Interviewer: A tyrosine on one of the target's loops sits among side chains from the binder. What are these two proteins?

Designer: The target is an olfactomedin-like domain-containing protein from Endopterygota, possibly just one domain of it. Its partner is a 71-residue minibinder.

Interviewer: So we have the target: MISIFEVDFSADDNGLWVIYSIESSNNTAVAKLSFDPSKEGLNIDYIWNISLNHKQVGEMFIVCGVLYALDSATERESKVSVAIDLYLNKQVEVALQFTNPFRKTTQLGYDHMHKELYSWDRGNQLTYPVRYNELP

And the starting binder: MSEDYLPGSPYRSYKEMELFEEWRKENGFVHLPDGRVRDKNGKIYSKKEFSKLAEKARKKFLKKIKKEEKQ

The two are predicted to dock like this:
Amino acid sequence: MISIFEVDFSADDNGLWVIYSIESSNNTAVAKLSFDPSKEGLNIDYIWNISLNHKQVGEMFIVCGVLYALDSATERESKVSVAIDLYLNKQVEVALQFTNPFRKTTQLGYDHMHKELYSWDRGNQLTYPVRYNELP
Amino acid sequence: MSEDYLPGSPYRSYKEMELFEEWRKENGFVHLPDGRVRDKNGKIYSKKEFSKLAEKARKKFLKKIKKEEKQ
């Protein structure tokens, strides 16, 4: 049974992603969803089982098919040190500073329309600007 | 504070993601609980083997996208 507190939604330019915990192992699962007009509902396109213990990281979010995990949702000065490219099934090195000003982040997501991260931190909604590396 | 870029997939285009989706459907890839990947024919790829396969596929996708941008 998946707990609603362990299910996160994330949208990007190519669809809707769901991040959740596999109860039997505490490993992270990511599902890619699409709308099925013939059923007027959501279709599960794929599920990634990744070896990232959901209880050992803070919040997670997806940007352009890359899963990021916040090291801590409760330390004021934290960082993002885990990134997994879901299409390549490959860990990418990252070390991004991240601040939890109210030390209880319960949601962290990506707003692809404004290219910002948003968080819910002890009842406060915050935004963080995001920039991407350019590709050749 | 400088605005660092998100590494790993900064500019993965919508078209590239669509090609990946088609490729995964065509091959029926299933991610196993231990991190391995199985295709529709039952072949098992280690995490590293699948990553190499996916990178090779990505190179083909990027070439296709570049060709279509020359209209």

Designer: Yes, and that tyrosine is Y87. All structures and binding effects here are computed, so they are plausible guesses rather than measurements. Each design is made from, and compared with, the best so far, the baseline.

Interviewer: What does L6->D/A54->Y do to the binder?

Designer: Binder L6 rests against target V63, V130 and Y132, and A54 against target L88. The pair is predicted to bind worse, with no reliable placement. Burying a charge or crowding L88 could each be responsible.

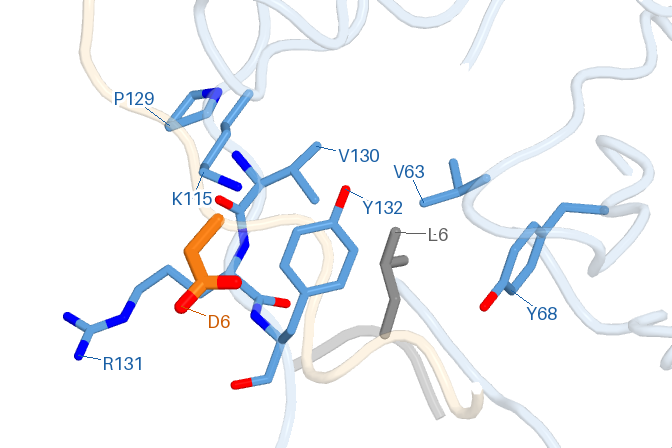
L6->D overlaid on the earlier pose, old side chain gray and new orange, with target residues including V63, V130 and Y132 in blue. These views use one predicted model apiece and draw its polar contacts as dashes; the text counts only contacts that most of the models share.

Interviewer: And S51->L/E55->N?

Designer: In the binder's second helix, S51 hydrogen-bonds to target L88's backbone, and E55 forms a salt bridge with target K90. Computed binding goes down and the pose becomes uncertain, perhaps for want of those polar links.

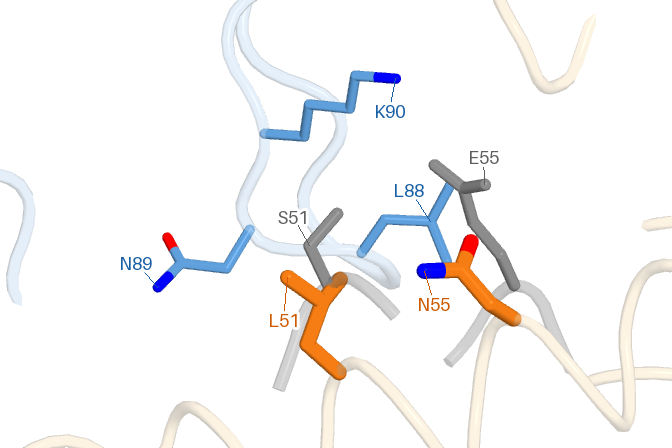
S51->L/E55->N beside target L88, N89 and K90.

Interviewer: What about D4->F/S51->T?

Designer: D4, on the first strand, has no stable partner, while S51 has that backbone bond. This design is predicted to bind better and becomes the baseline. F4 nestles among target F61, V80, L96, F98 and L117, its backbone pairing with P129 and R131. T51 bonds to the backbones of target L88 and N89 and touches K90. Filling a hydrophobic pocket probably helps, though neither mutation is tested alone.

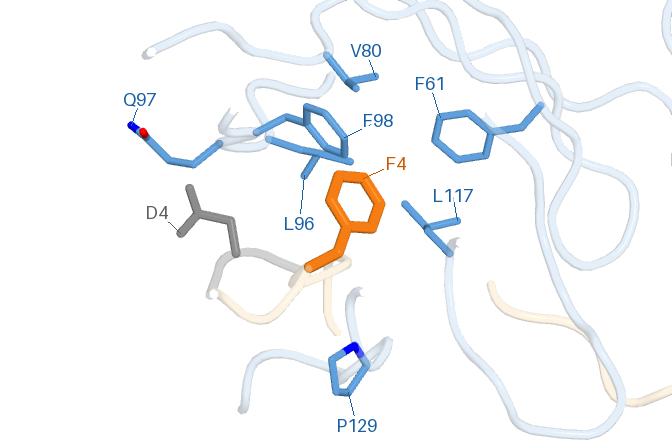
D4->F among target F61, V80, L96, F98 and L117, with the old binder overlaid on the new pose.

Interviewer: How does T51->S/A54->L fare?

Designer: Both original residues contact the target stretch around L88. The change is predicted to be very damaging, leaving no trustworthy pose. Since the starting design docks with serine at 51, I suspect the extra bulk at 54.

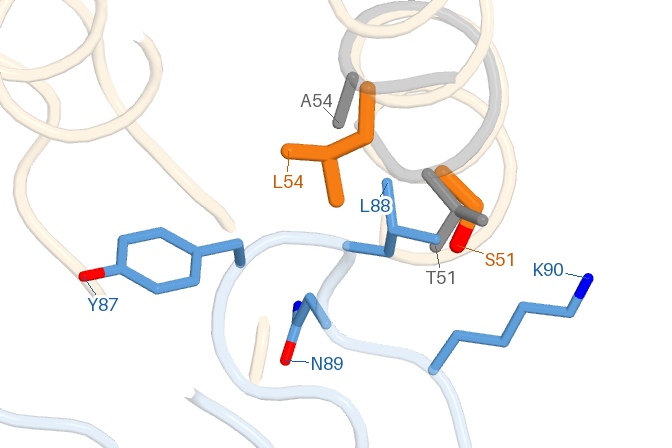
T51->S/A54->L overlaid on the earlier pose, near target L88, N89 and K90.

Interviewer: What happens with E21->W?

Designer: E21, in the first helix, touches target K32 and hydrogen-bonds to Y46 and Y87. Computed binding drops. Tryptophan lies against target K32, Y46 and W48, which apparently cannot make up for the lost hydrogen bonds.

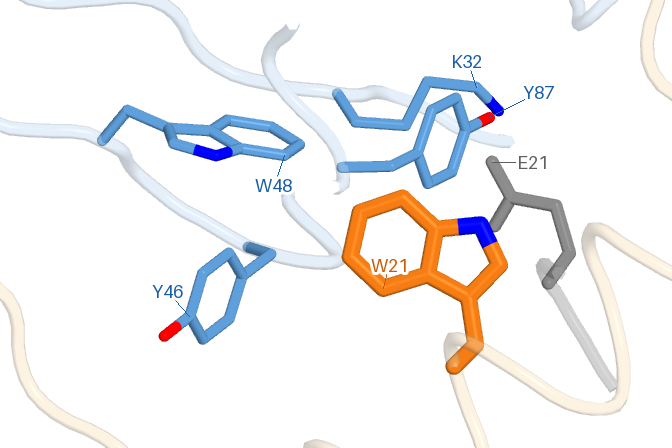
E21->W with target K32, Y46, W48 and Y87.

Interviewer: And P10->E?

Designer: This loop proline only grazes target D85. The mutation is predicted to be advantageous and is kept. E10 sits near the like charge of D85, so local contacts don't explain the gain. Removing proline may relax the loop, and binder M1 now reaches target P129.

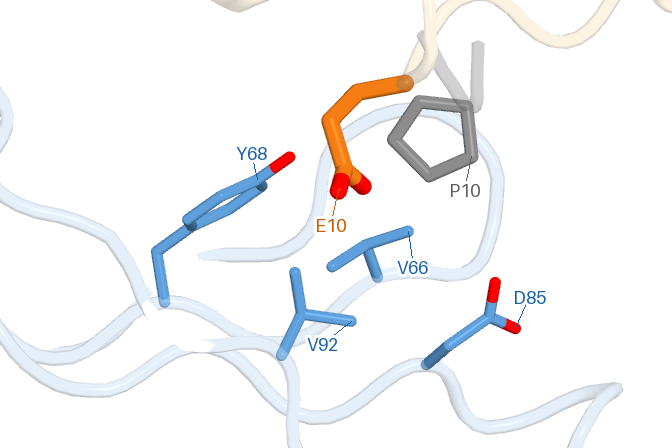
P10->E near target V66, Y68, D85 and V92.

Interviewer: What comes of M1->N/F4->Y?

Designer: M1 leans on target P129, and F4 fills the pocket. The design is predicted to bind worse. N1 finds no lasting contact, while Y4 keeps the backbone pairing but leaves target F61, V80 and L117. Its hydroxyl may suit the oily pocket poorly, though both mutations could contribute.

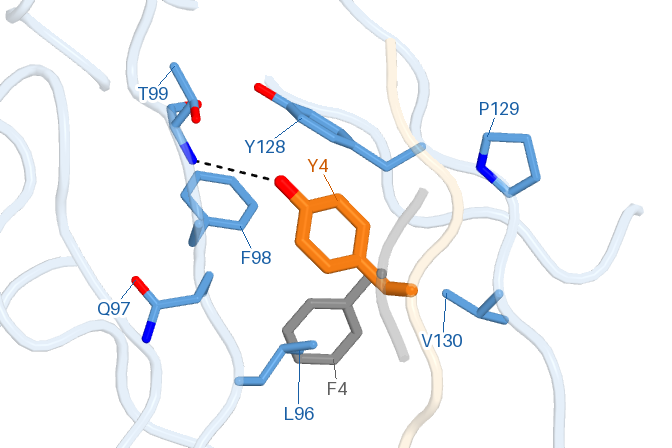
F4->Y beside target L96, F98, Y128 and P129.

Interviewer: How about E21->P?

Designer: In this baseline, E21 has a salt bridge to target K32 and a hydrogen bond to Y87. Computed binding falls sharply. Proline hardly reaches Y87, and binder R24 loses target W48 and Y87, suggesting that the helix is disturbed too.

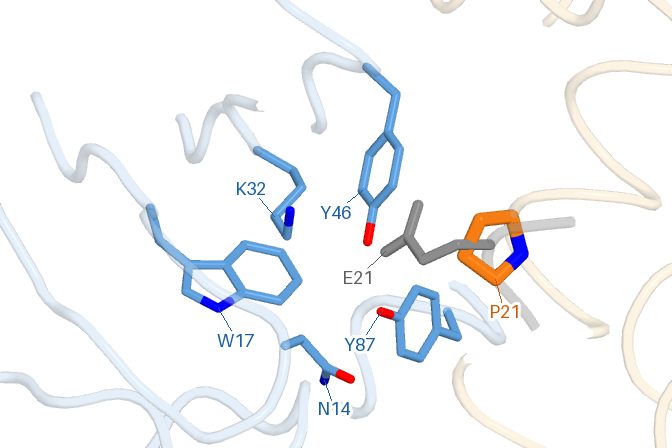
E21->P near target K32, Y46 and Y87.

Interviewer: And M17->T/V37->Y?

Designer: M17 lies against target C64 and Y87, while V37 skims N89. Together the mutations are predicted to be strongly damaging. T17 gives up C64 and hydrogen-bonds to target N14, and Y37 settles against N89. Contacts near the binder's N-terminus disappear, so either mutation may shift its seating.

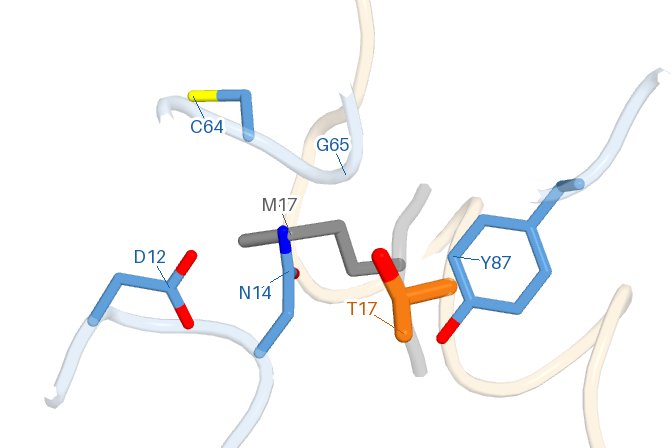
M17->T with target N14, C64 and Y87.

Interviewer: What does R12->Y/H31->S do?

Designer: R12 forms a salt bridge with target D85, and H31 touches target W48 and N89. Computed binding is about level, so the baseline stays. Y12 hydrogen-bonds to D85, and S31 to target Y46 and N49. Those gains may offset the lost salt bridge and packing lost elsewhere.

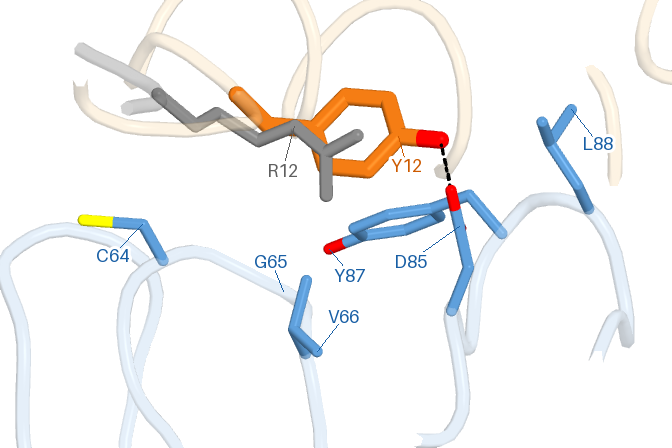
R12->Y beside target C64, G65, D85 and Y87.

Interviewer: And Y14->H/T51->V?

Designer: Y14 rests on target D13, and T51 bonds to the target backbone at L88 and N89. The pair is predicted to be tolerated, without displacing the baseline. H14 still meets D13, and V51 still touches target K90, so threonine's branched shape may matter more than its hydroxyl.

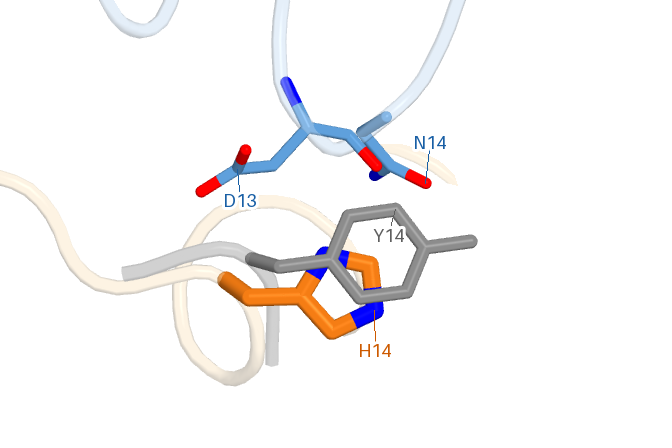
Y14->H next to target D13 and N14.

Interviewer: What about M1->L?

Designer: M1 contacts target P129. With leucine, the design is predicted to bind worse. L1 holds no steady partner, and binder S2 loses target Y128. Methionine's longer, flexible reach may be useful here.

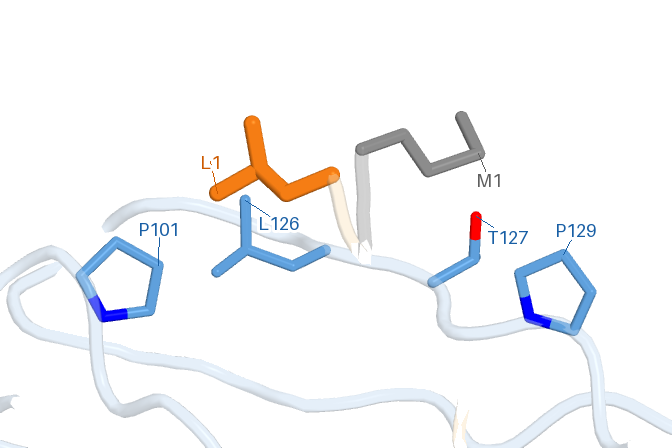
M1->L near target P101, L126 and P129.

Interviewer: How does L6->D/F20->L turn out?

Designer: L6 sits among target V63, Y68, V130 and Y132, while F20 covers Y87 and L88. Computed binding goes down steeply. D6 hydrogen-bonds to Y68 but loses both valines and the backbone bond to target N133, and L20 loses L88. A charge in this hydrophobic patch is probably costly, though the smaller residue at 20 may share the blame.

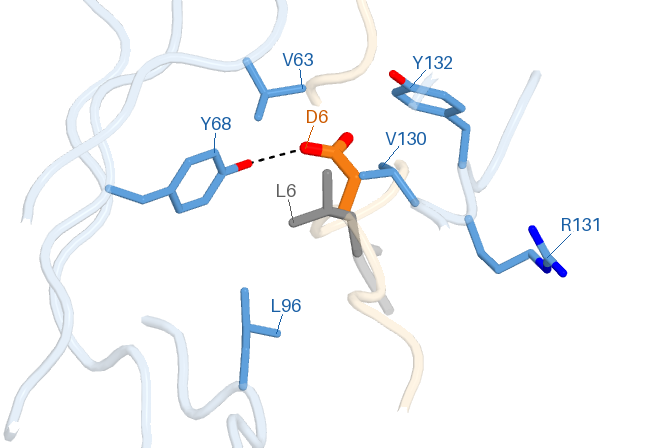
L6->D among target V63, Y68, V130 and Y132.

Interviewer: And P7->V?

Designer: P7 presses against target L96. The mutation is predicted to be damaging. Valine only brushes target L96, Y132 and N133, and binder M1 loses P129. Proline's rigidity may help position this strand.

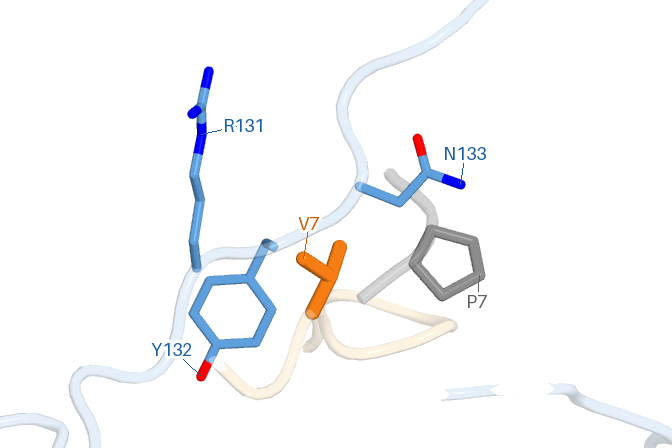
P7->V near target R131, Y132 and N133, with the old binder overlaid on the new pose.

Interviewer: What happens with E10->M/H31->Q?

Designer: E10 is close to the target's acidic D85, and H31 touches W48 and N89. Computed binding goes up, making this the baseline. M10 meets target V66, while Q31 lies along target Y46 and W48 and hydrogen-bonds with Y46, N49 and N89. Relief of repulsion, the new bonds, or both could explain it.

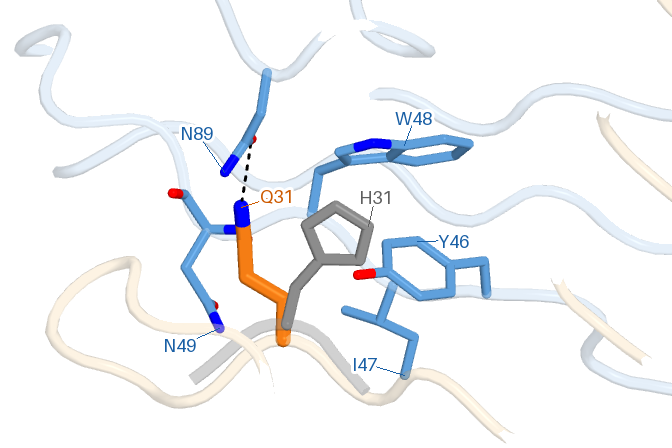
H31->Q with target Y46, W48, N49 and N89.

Interviewer: How about E21->M?

Designer: E21 pairs with target K32 and bonds to Y87, although the acidic D45 is nearby. This design is predicted to bind worse. Methionine still touches K32 and Y87 but makes neither polar link, suggesting that those links outweigh any repulsion.

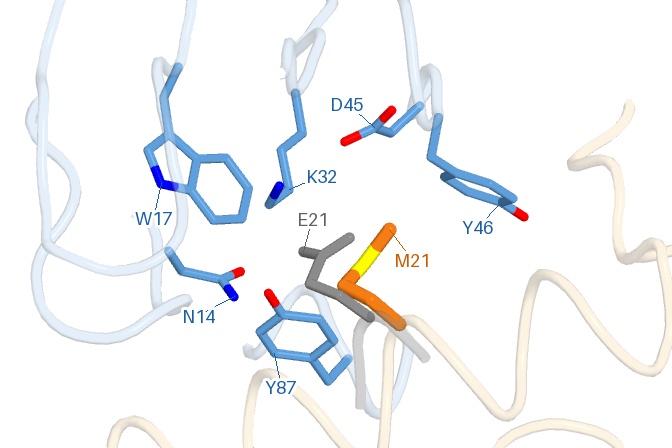
E21->M near target K32, D45 and Y87.

Interviewer: And Y5->L?

Designer: Y5 lies across target R131 and N133. Computed binding hardly moves, and the baseline stands. Leucine retains the R131 contact, so the aromatic ring seems dispensable.

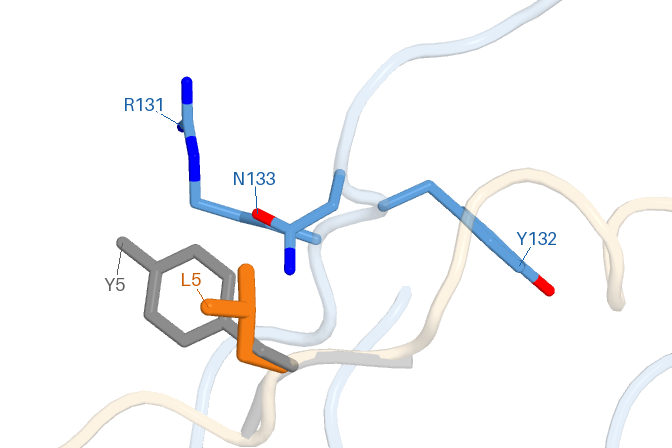
Y5->L beside target R131, Y132 and N133.

Interviewer: What does M10->Q/L32->I do?

Designer: M10 touches target V66, and L32 scarcely reaches target N49. The pair is predicted to be tolerated, with no real gain, and is not kept. Q10 hydrogen-bonds to target Y68, while I32 has no consistent contact. Position 10 apparently can trade one partner for another.

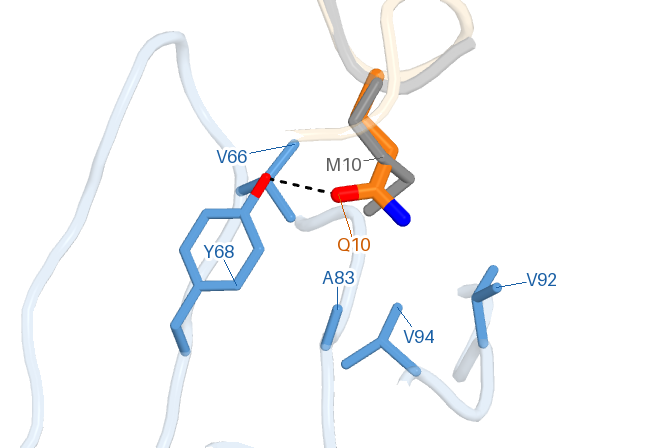
M10->Q near target V66, Y68 and V92.

Interviewer: Which design comes out best overall?

Designer: The one carrying D4->F/P10->M/H31->Q/S51->T, which is predicted to bind far better than the start, with a confidently modelled interface: MSEFYLPGSMYRSYKEMELFEEWRKENGFVQLPDGRVRDKNGKIYSKKEFTKLAEKARKKFLKKIKKEEKQ

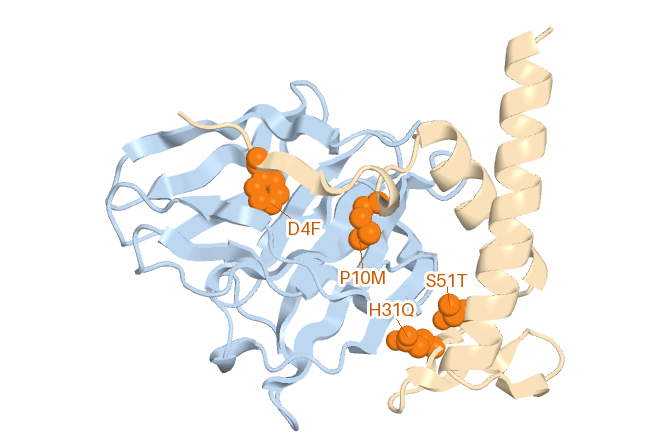
The final complex, target pale blue and binder pale orange, with side chains that differ from the start as orange spheres.

Interviewer: So what does this target want from a binder?

Designer: The predictions favor a binder strand that pairs with the target backbone at P129, R131 and N133. It carries phenylalanine at 4 for the hydrophobic pocket and leucine at 6 for the neighbouring patch, supported by methionine at 1 and proline at 7.

Around target Y87, they favor the binder's hydrophobic M17 and F20, plus glutamate at 21 for its polar links to target K32 and Y87. Glutamine at 31, a compact branched residue at 51, alanine at 54 and glutamate at 55 also appear suitable. Binder positions 5, 10, 12 and 14 seem to allow some variety.

They disfavor swapping E21 for a hydrophobic residue, and having proline at 10 or especially 21. Aspartate at 6, tyrosine at 4 and bulk at 54 also look worth avoiding, though like many of these preferences, that is inferred from paired mutations.